Mutating a minibinder against a Saprospirales YceI family protein

The target was a YceI family protein from a Saprospirales bacterium, possibly just one domain of it, and the binder was a 75-residue minibinder. All structures and binding outcomes here were predicted by computer, and none was measured.

Target sequence: MIGSFALQSQNIYYSREARISFYSKAPLEDIEAHNNRGSSVIDFDNCRIESSVLIRGFMFEKSLMQEHFNENYMESHKYPRATFKGTFVNCEEITIDSDGTYPFTVEGELEMREITGDVIAEGEIVVENGQISGKAEFTVKVTDYNIRIPALVSDNIARAIDVRIEANYQKLDR

Starting binder: QSSSSSSLNASAKSLIAKFLRAAERSFLNGDAVDDSYGGISLEEFKSLLAEVDDDDEAFKRYARTTARFIERKLQ

Modelled complex:
């Protein structure tokens, strides 16, 4: 992963414990899942971000929903990862040498189930005492990734899923 | 003959759905897993699922996952 960034970049930051959560608001039950083992790399010099997460790492409160998620919705045996690659819009406005909160937009592509879809994520980078953290949100439509929901349960699962990401980053090498 | 076959398949689908809806309500309530839902035993449910005409693979896959989950919890 890290070897795919420009060799001359000096401001590469990474996380191996990014927290990814998703939320589905439905008439009968709100559904949420959490995964605390996301990978994320930001190259601030080239304004790029790449992130990855194992689908099987998503934990649900109800274990039957987790089984349906893995076996029937995502088919995580066949498609084990979700991956994202994107570019920060107005990256020059993020000053990692100065403490502050820097709103951003990332435009990129999310790949799940071997299907790639366009994503626009909004968020902020926080620089505090030399520490870099970030959070972002975007929405996923399940039909964009050929995720089939049986009619019997379709009222229980929203078609648009809210995704939230939080990560603390460390600087890569010196 | 085809009318009779259609009626049996529609009945099987109806009973399968009844089981699944009752199980879902019970799981949402946090109830302990039971071997019967909607007046239908797990064994009856599995038999109905094996007999139903395969017209909705997503539905059948969902039903099989639910049956396996219940089986494991009862063991």
């Amino acid at each position: 992963m890290i070897g795919s960034f420009a060799l001359q970049s000096q401001n590469i930051y990474y996380s191996r414990e990014a927290r990814i959560s998703f939320y589905s608001k439905a008439p009968l039950e709100d559904i949420e899942a959490h995964n605390n083992r996301g990978s994320s790399v930001i190259d601030f010099d080239n304004c790029r971000i790449e992130s990855s997460v194992l689908i099987r790492g998503f934990m649900f409160e109800k274990s039957l929903m987790q089984e349906h998620f893995n076996e029937n919705y995502m088919e995580s045996h066949k498609y084990p990862r979700a991956t994202f690659k994107g570019t920060f819009v107005n990256c020059e406005e993020i000053t990692i040498d100065s403490d502050g909160t820097y709103p951003f937009t990332v435009e990129g592509e999310l790949e799940m189930r071997e299907i790639t879809g366009d994503v626009i994520a909004e968020g902020e980078i926080v620089v505090e005492n030399g520490q870099i953290s970030g959070k972002a949100e975007f929405t996923v439509k399940v039909t964009d990734y050929n995720i089939r929901i049986p009619a019997l349960v379709s009222d229980n699962i929203a078609r648009a899923i809210d995704v939230r990401i939080e990560a603390n980053y460390q600087k890569l090498d010196r | 003959q085809s009318s009779s076959s259609s009626s049996l398949n529609a009945s099987a689908k109806s009973l399968i759905a009844k089981f699944l809806r009752a199980a879902e309500r019970s799981f949402l309530n946090g109830d302990a897993v039971d071997d019967s839902y909607g007046g239908i035993s797990l064994e009856e449910f599995k038999s109905l699922l094996a007999e139903v005409d395969d017209d909705d693979e997503a539905f059948k896959r969902y039903a099989r996952t639910t049956a396996r989950f219940i089986e494991r919890k009862l063991q």

The starting design sat on the target using two helices. On helix 1, A17, L20 and R21 gathered around target L152, E24 hydrogen-bonded to target N156, and F27 and L28 rested on target L64 and E29, respectively. Helix 3 lay along the target's S63 to N72 stretch, presenting Y62, T65, T66, R68, F69 and R72. Each mutation was made on the best sequence so far, which I call the working design.

1. F69L was predicted to bind more weakly than the starting design. Binder F69 had lain against target S63, L64 and E67, and the leucine version could not be placed reliably. Leucine is also hydrophobic, but it probably lacked the broad ring face needed to cover that patch.

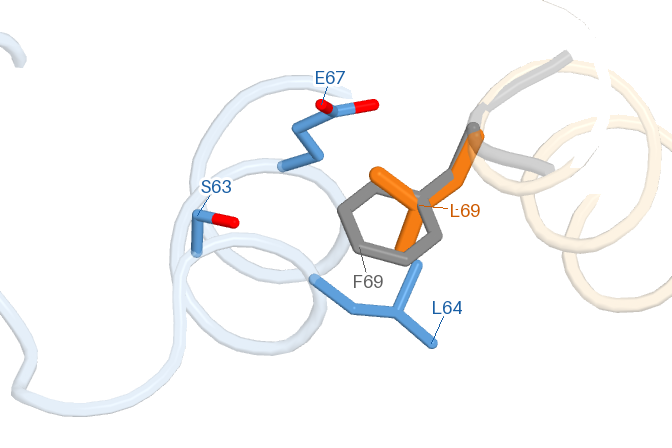
F69L laid onto the earlier pose beside target S63, L64 and E67, with the old side chain gray, the new one orange and target residues blue. Here and below, any dashes link polar atoms that lie close in one sampled model; only those that persist from model to model count as bonds in the text.

2. Taken alone, Y62Q was expected to bind far less tightly than the working design. The binder's tyrosine had nestled against target H68, P150 and V153, whereas glutamine left the docking uncertain. A flexible, polar amide would plausibly be a poor substitute for a ring among these fairly nonpolar surfaces.

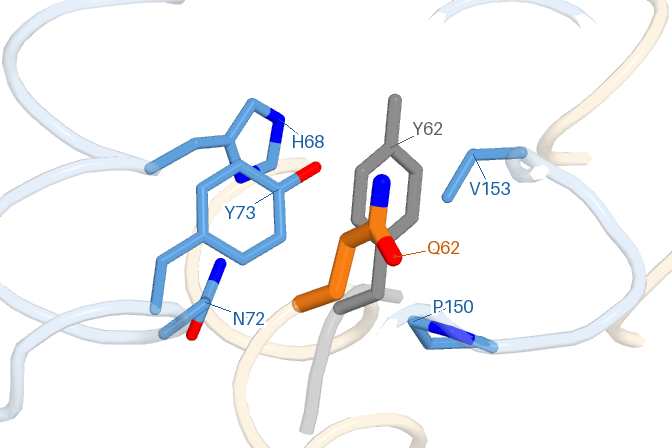
Y62Q with target H68, N72, Y73, P150 and V153.

3. R61S made a better predicted binder. The long arginine had only grazed target N72, while serine hydrogen-bonded to it. A short hydroxyl side chain seemed better matched to so close a neighbor, and R61S went into the working design.

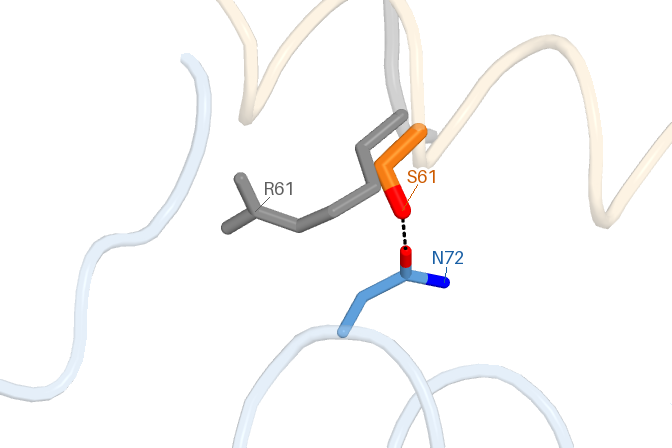
R61S next to target N72.

4. The sequence containing R68Y was modelled as binding more loosely. Binder R68 had formed a salt bridge with target E71, and the uncharged tyrosine found no lasting partner. Binder T65 also lost its hydrogen bond to E71, although the backbone of S61 gained one to target N72. Giving up both links to the glutamate may have been the cost.

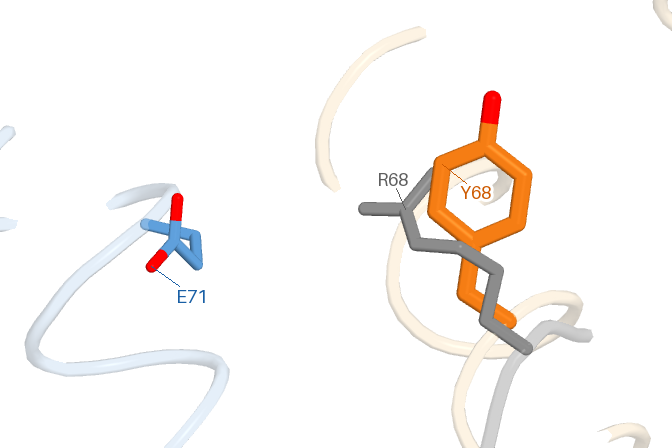
R68Y next to target E71.

5. With L28A, the binder was expected to perform much like the working design. Its leucine had leaned on target E29, and alanine merely brushed target K62. A greasy side chain between these charged residues had apparently contributed little. The working design kept L28.

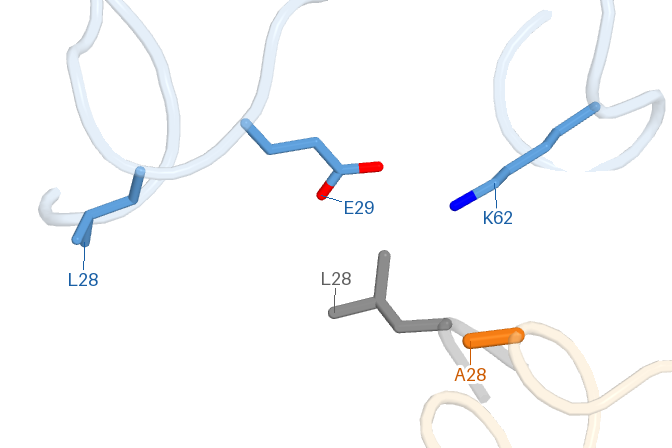
Binder mutation L28A with the target's own L28, E29 and K62.

6. Y62R brought a large predicted loss in binding. Where tyrosine had met target H68, P150 and V153, arginine gave no dependable binding arrangement. Together with the glutamine result, this suggested that a long, polar side chain could not stand in for the ring.

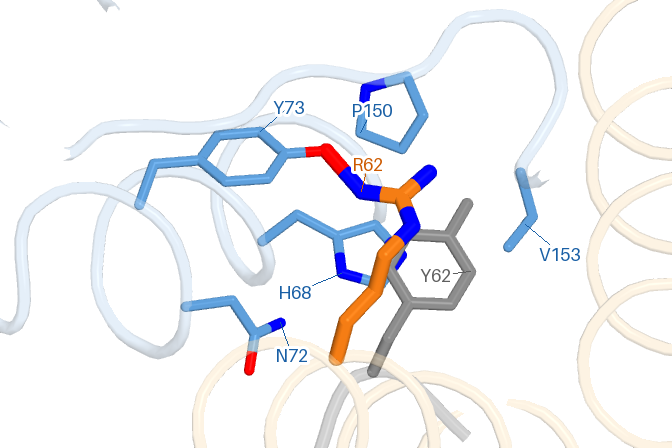
Y62R among target H68, N72, Y73, P150 and V153.

7. R72M came out weaker than the working design in the prediction. Methionine could not keep the binder's salt bridge to target E67 and made no consistent contact of its own. Binder T65 and R68 also lost their polar links to target E71, while the S61 backbone bond to target N72 appeared. The positive charge probably helped hold this end of helix 3 against the acidic patch.

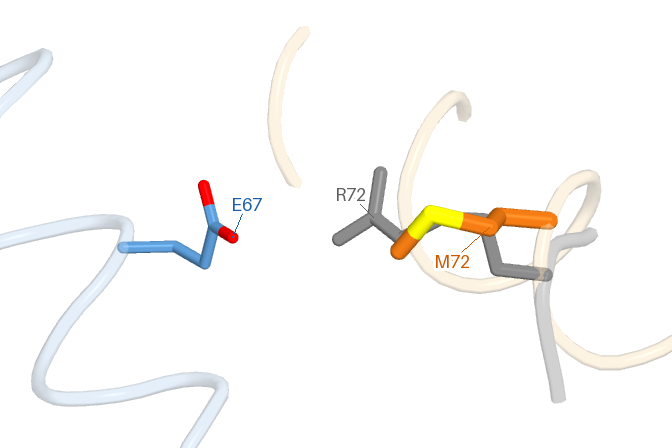
R72M next to target E67.

8. Y62F was predicted to bind about as tightly as the working design. Phenylalanine kept the packing against target H68, P150 and V153, which suggested that the ring mattered and the hydroxyl was dispensable. The binder's S61 backbone bond turned up again, but it had accompanied designs with weaker predicted binding too, so it said little about the outcome. Y62 stayed.

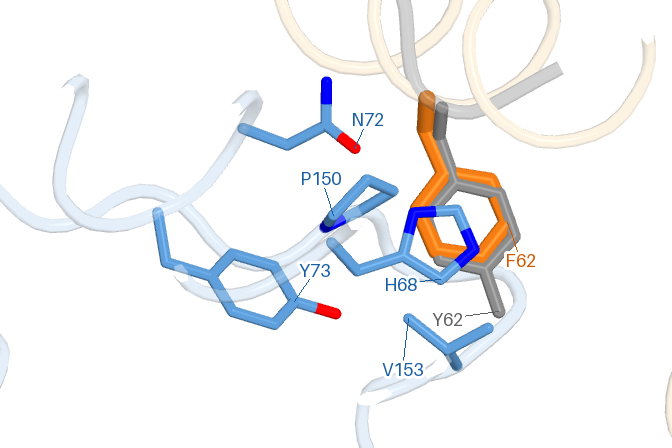
Y62F with target H68, N72, Y73, P150 and V153.

9. E24Q made a roughly equivalent predicted binder. In the working design, binder E24 now only skimmed target N156. Glutamine hydrogen-bonded to that residue, and the S61 backbone bond was present as well. The added bonds brought no clear benefit, perhaps because exposed polar groups are already well satisfied by water. The mutation was not kept.

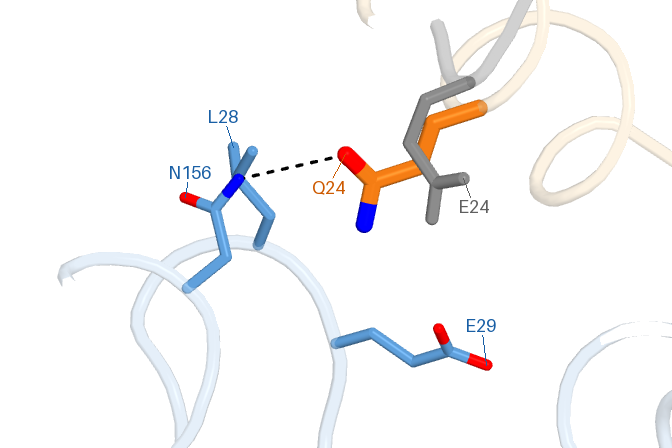
E24Q near target L28, E29 and N156.

10. The T66Q sequence was modelled as binding far more loosely. Binder T66 had hydrogen-bonded to target H68, and with glutamine no convincing complex emerged. Glutamine can form hydrogen bonds too, so its extra length in a close-fitting spot was a likely problem.

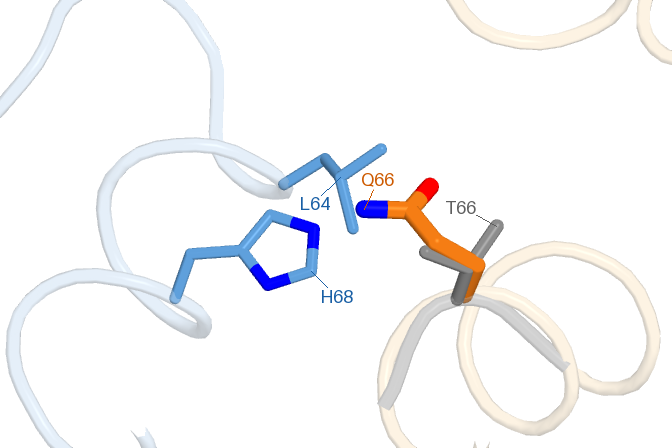
T66Q laid onto the earlier pose, with target L64 and H68.

11. Y62Q, this time alongside S61, fell far short of the working design in predicted binding. With the ring gone from target H68, P150 and V153, the binder's position was again unresolved. The neighboring serine apparently could not compensate.

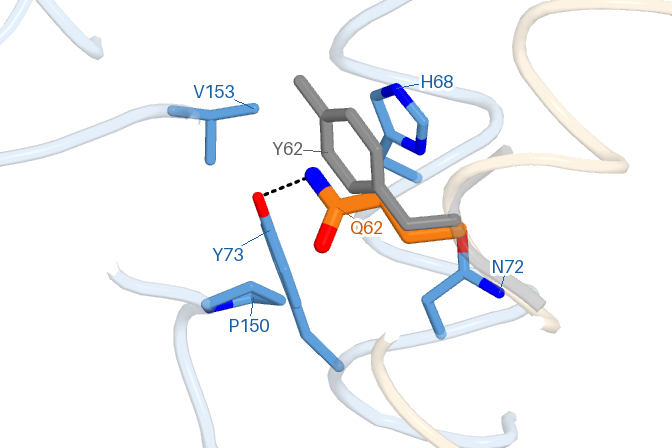
Y62Q shown with target H68, N72, Y73, P150 and V153.

12. L20A produced a loss in computed binding. Binder L20 had pressed against target L152, which alanine scarcely reached. Binder Y62 picked up contact with L152 and the S61 backbone bond appeared, but these did not seem to replace the hydrophobic contact between the two leucines.

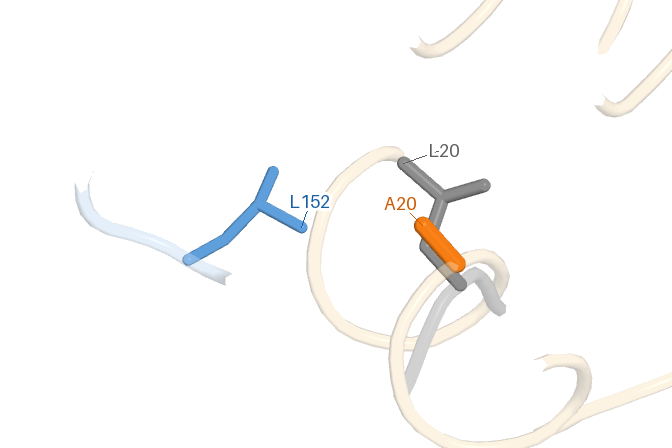
L20A next to target L152.

13. T65L was predicted to be weaker than the working design. The binder's threonine had done two jobs, fitting against target E67 and H68 while hydrogen-bonding to E71 and N72. The leucine variant had no well-defined placement, probably because it put a larger side chain with no hydroxyl into a snug, polar site.

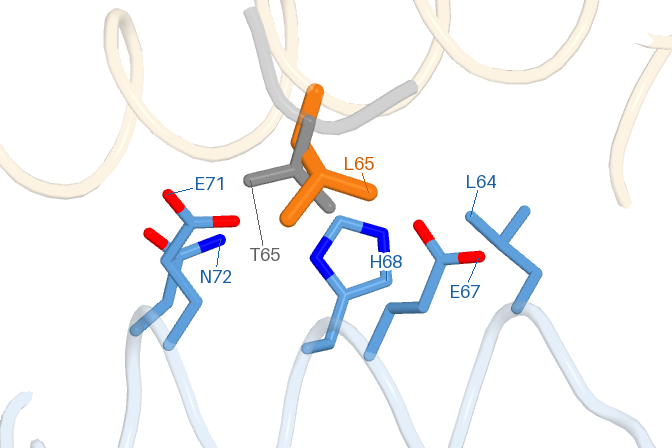
T65L surrounded by target L64, E67, H68, E71 and N72.

14. L28D, on its own, was predicted to bind more tightly than the working design. Leucine's contact with target E29 gave way to an aspartate that rested against target K62 and formed a salt bridge with it. Elsewhere, binder A58 met target P150, the S61 backbone bond appeared, and binder R21 left target L152. Since alanine here had changed little, the new charge pair was a likelier explanation than the removal of leucine. L28D joined R61S in the working design.

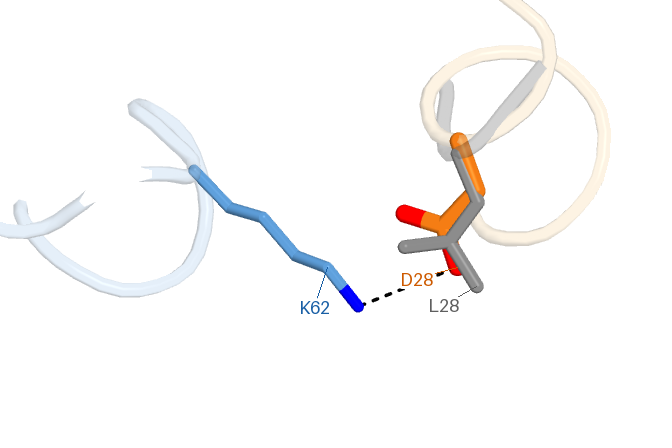
L28D beside target K62, with the old binder laid onto the new pose.

15. E24K made a far better predicted binder. Binder E24 had by now been resting on target L64, and lysine instead formed a salt bridge with target E29. Neutral glutamine had made little difference earlier, albeit before L28D, which pointed to the positive charge as the useful feature. Binder T65 also gained packing against target N72. The predicted improvement came despite two close like-charge pairs, binder K24 with target K62 and binder D28 with target E29. Binder R68 also lost its salt bridge to target E71, so that bridge was apparently not essential here. E24K was carried forward.

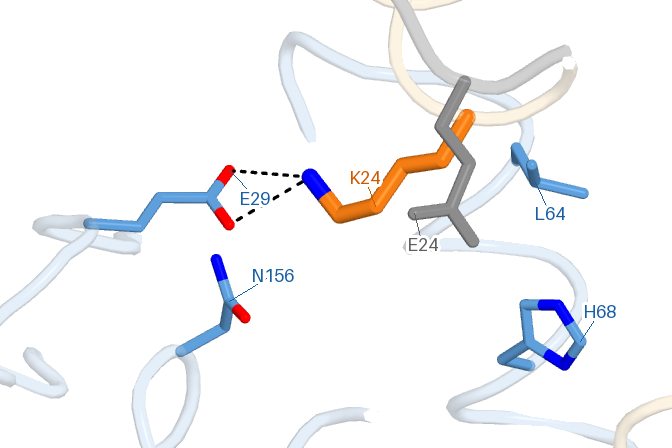
E24K with target E29, L64, H68 and N156.

16. The D56N sequence had essentially unchanged predicted binding. Binder D56, in a loop, had made only glancing contact with target P150, and asparagine held no regular contact at all. Its charge seemed unimportant at this edge of the interface, and D56 was retained.

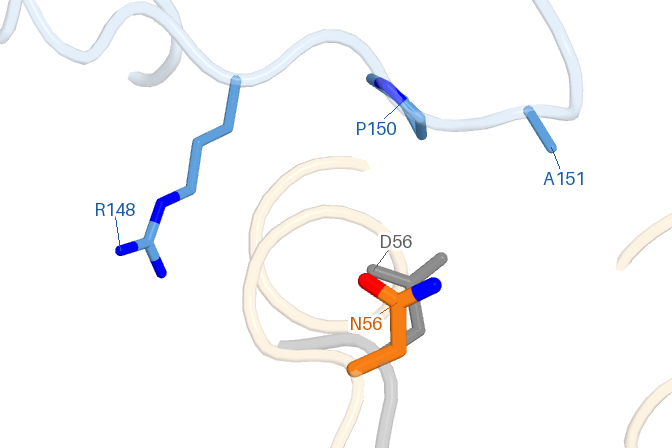
D56N near target R148, P150 and A151.

The best design overall carried R61S, L28D and E24K. It was predicted to bind far better than the starting design, with a confidently modelled interface.

Final binder: QSSSSSSLNASAKSLIAKFLRAAKRSFDNGDAVDDSYGGISLEEFKSLLAEVDDDDEAFKSYARTTARFIERKLQ

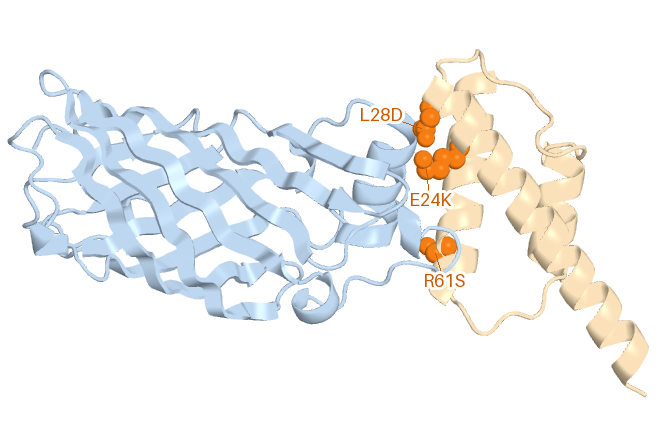
The final complex, with the target pale blue, the binder pale orange and the side chains that differed from the start as orange spheres.

For this target, the predictions favored a nonpolar core on the binder: an aromatic ring at 62 (Y or F) against target H68, P150 and V153, F69 over target L64, and L20 against target L152. Beside that core they favored small hydroxyl side chains, with S61 and T65 bonding to target N72 and T66 to target H68. Around the edge they favored complementary charges, pairing binder K24 with target E29, D28 with target K62 and R72 with target E67. Arginine was also preferred to tyrosine at binder position 68, although its salt bridge did not persist. The changes to avoid were flexible polar residues at 62, smaller side chains at 20 or 69, bulkier ones at 65 or 66, and loss of the positive charge at 72.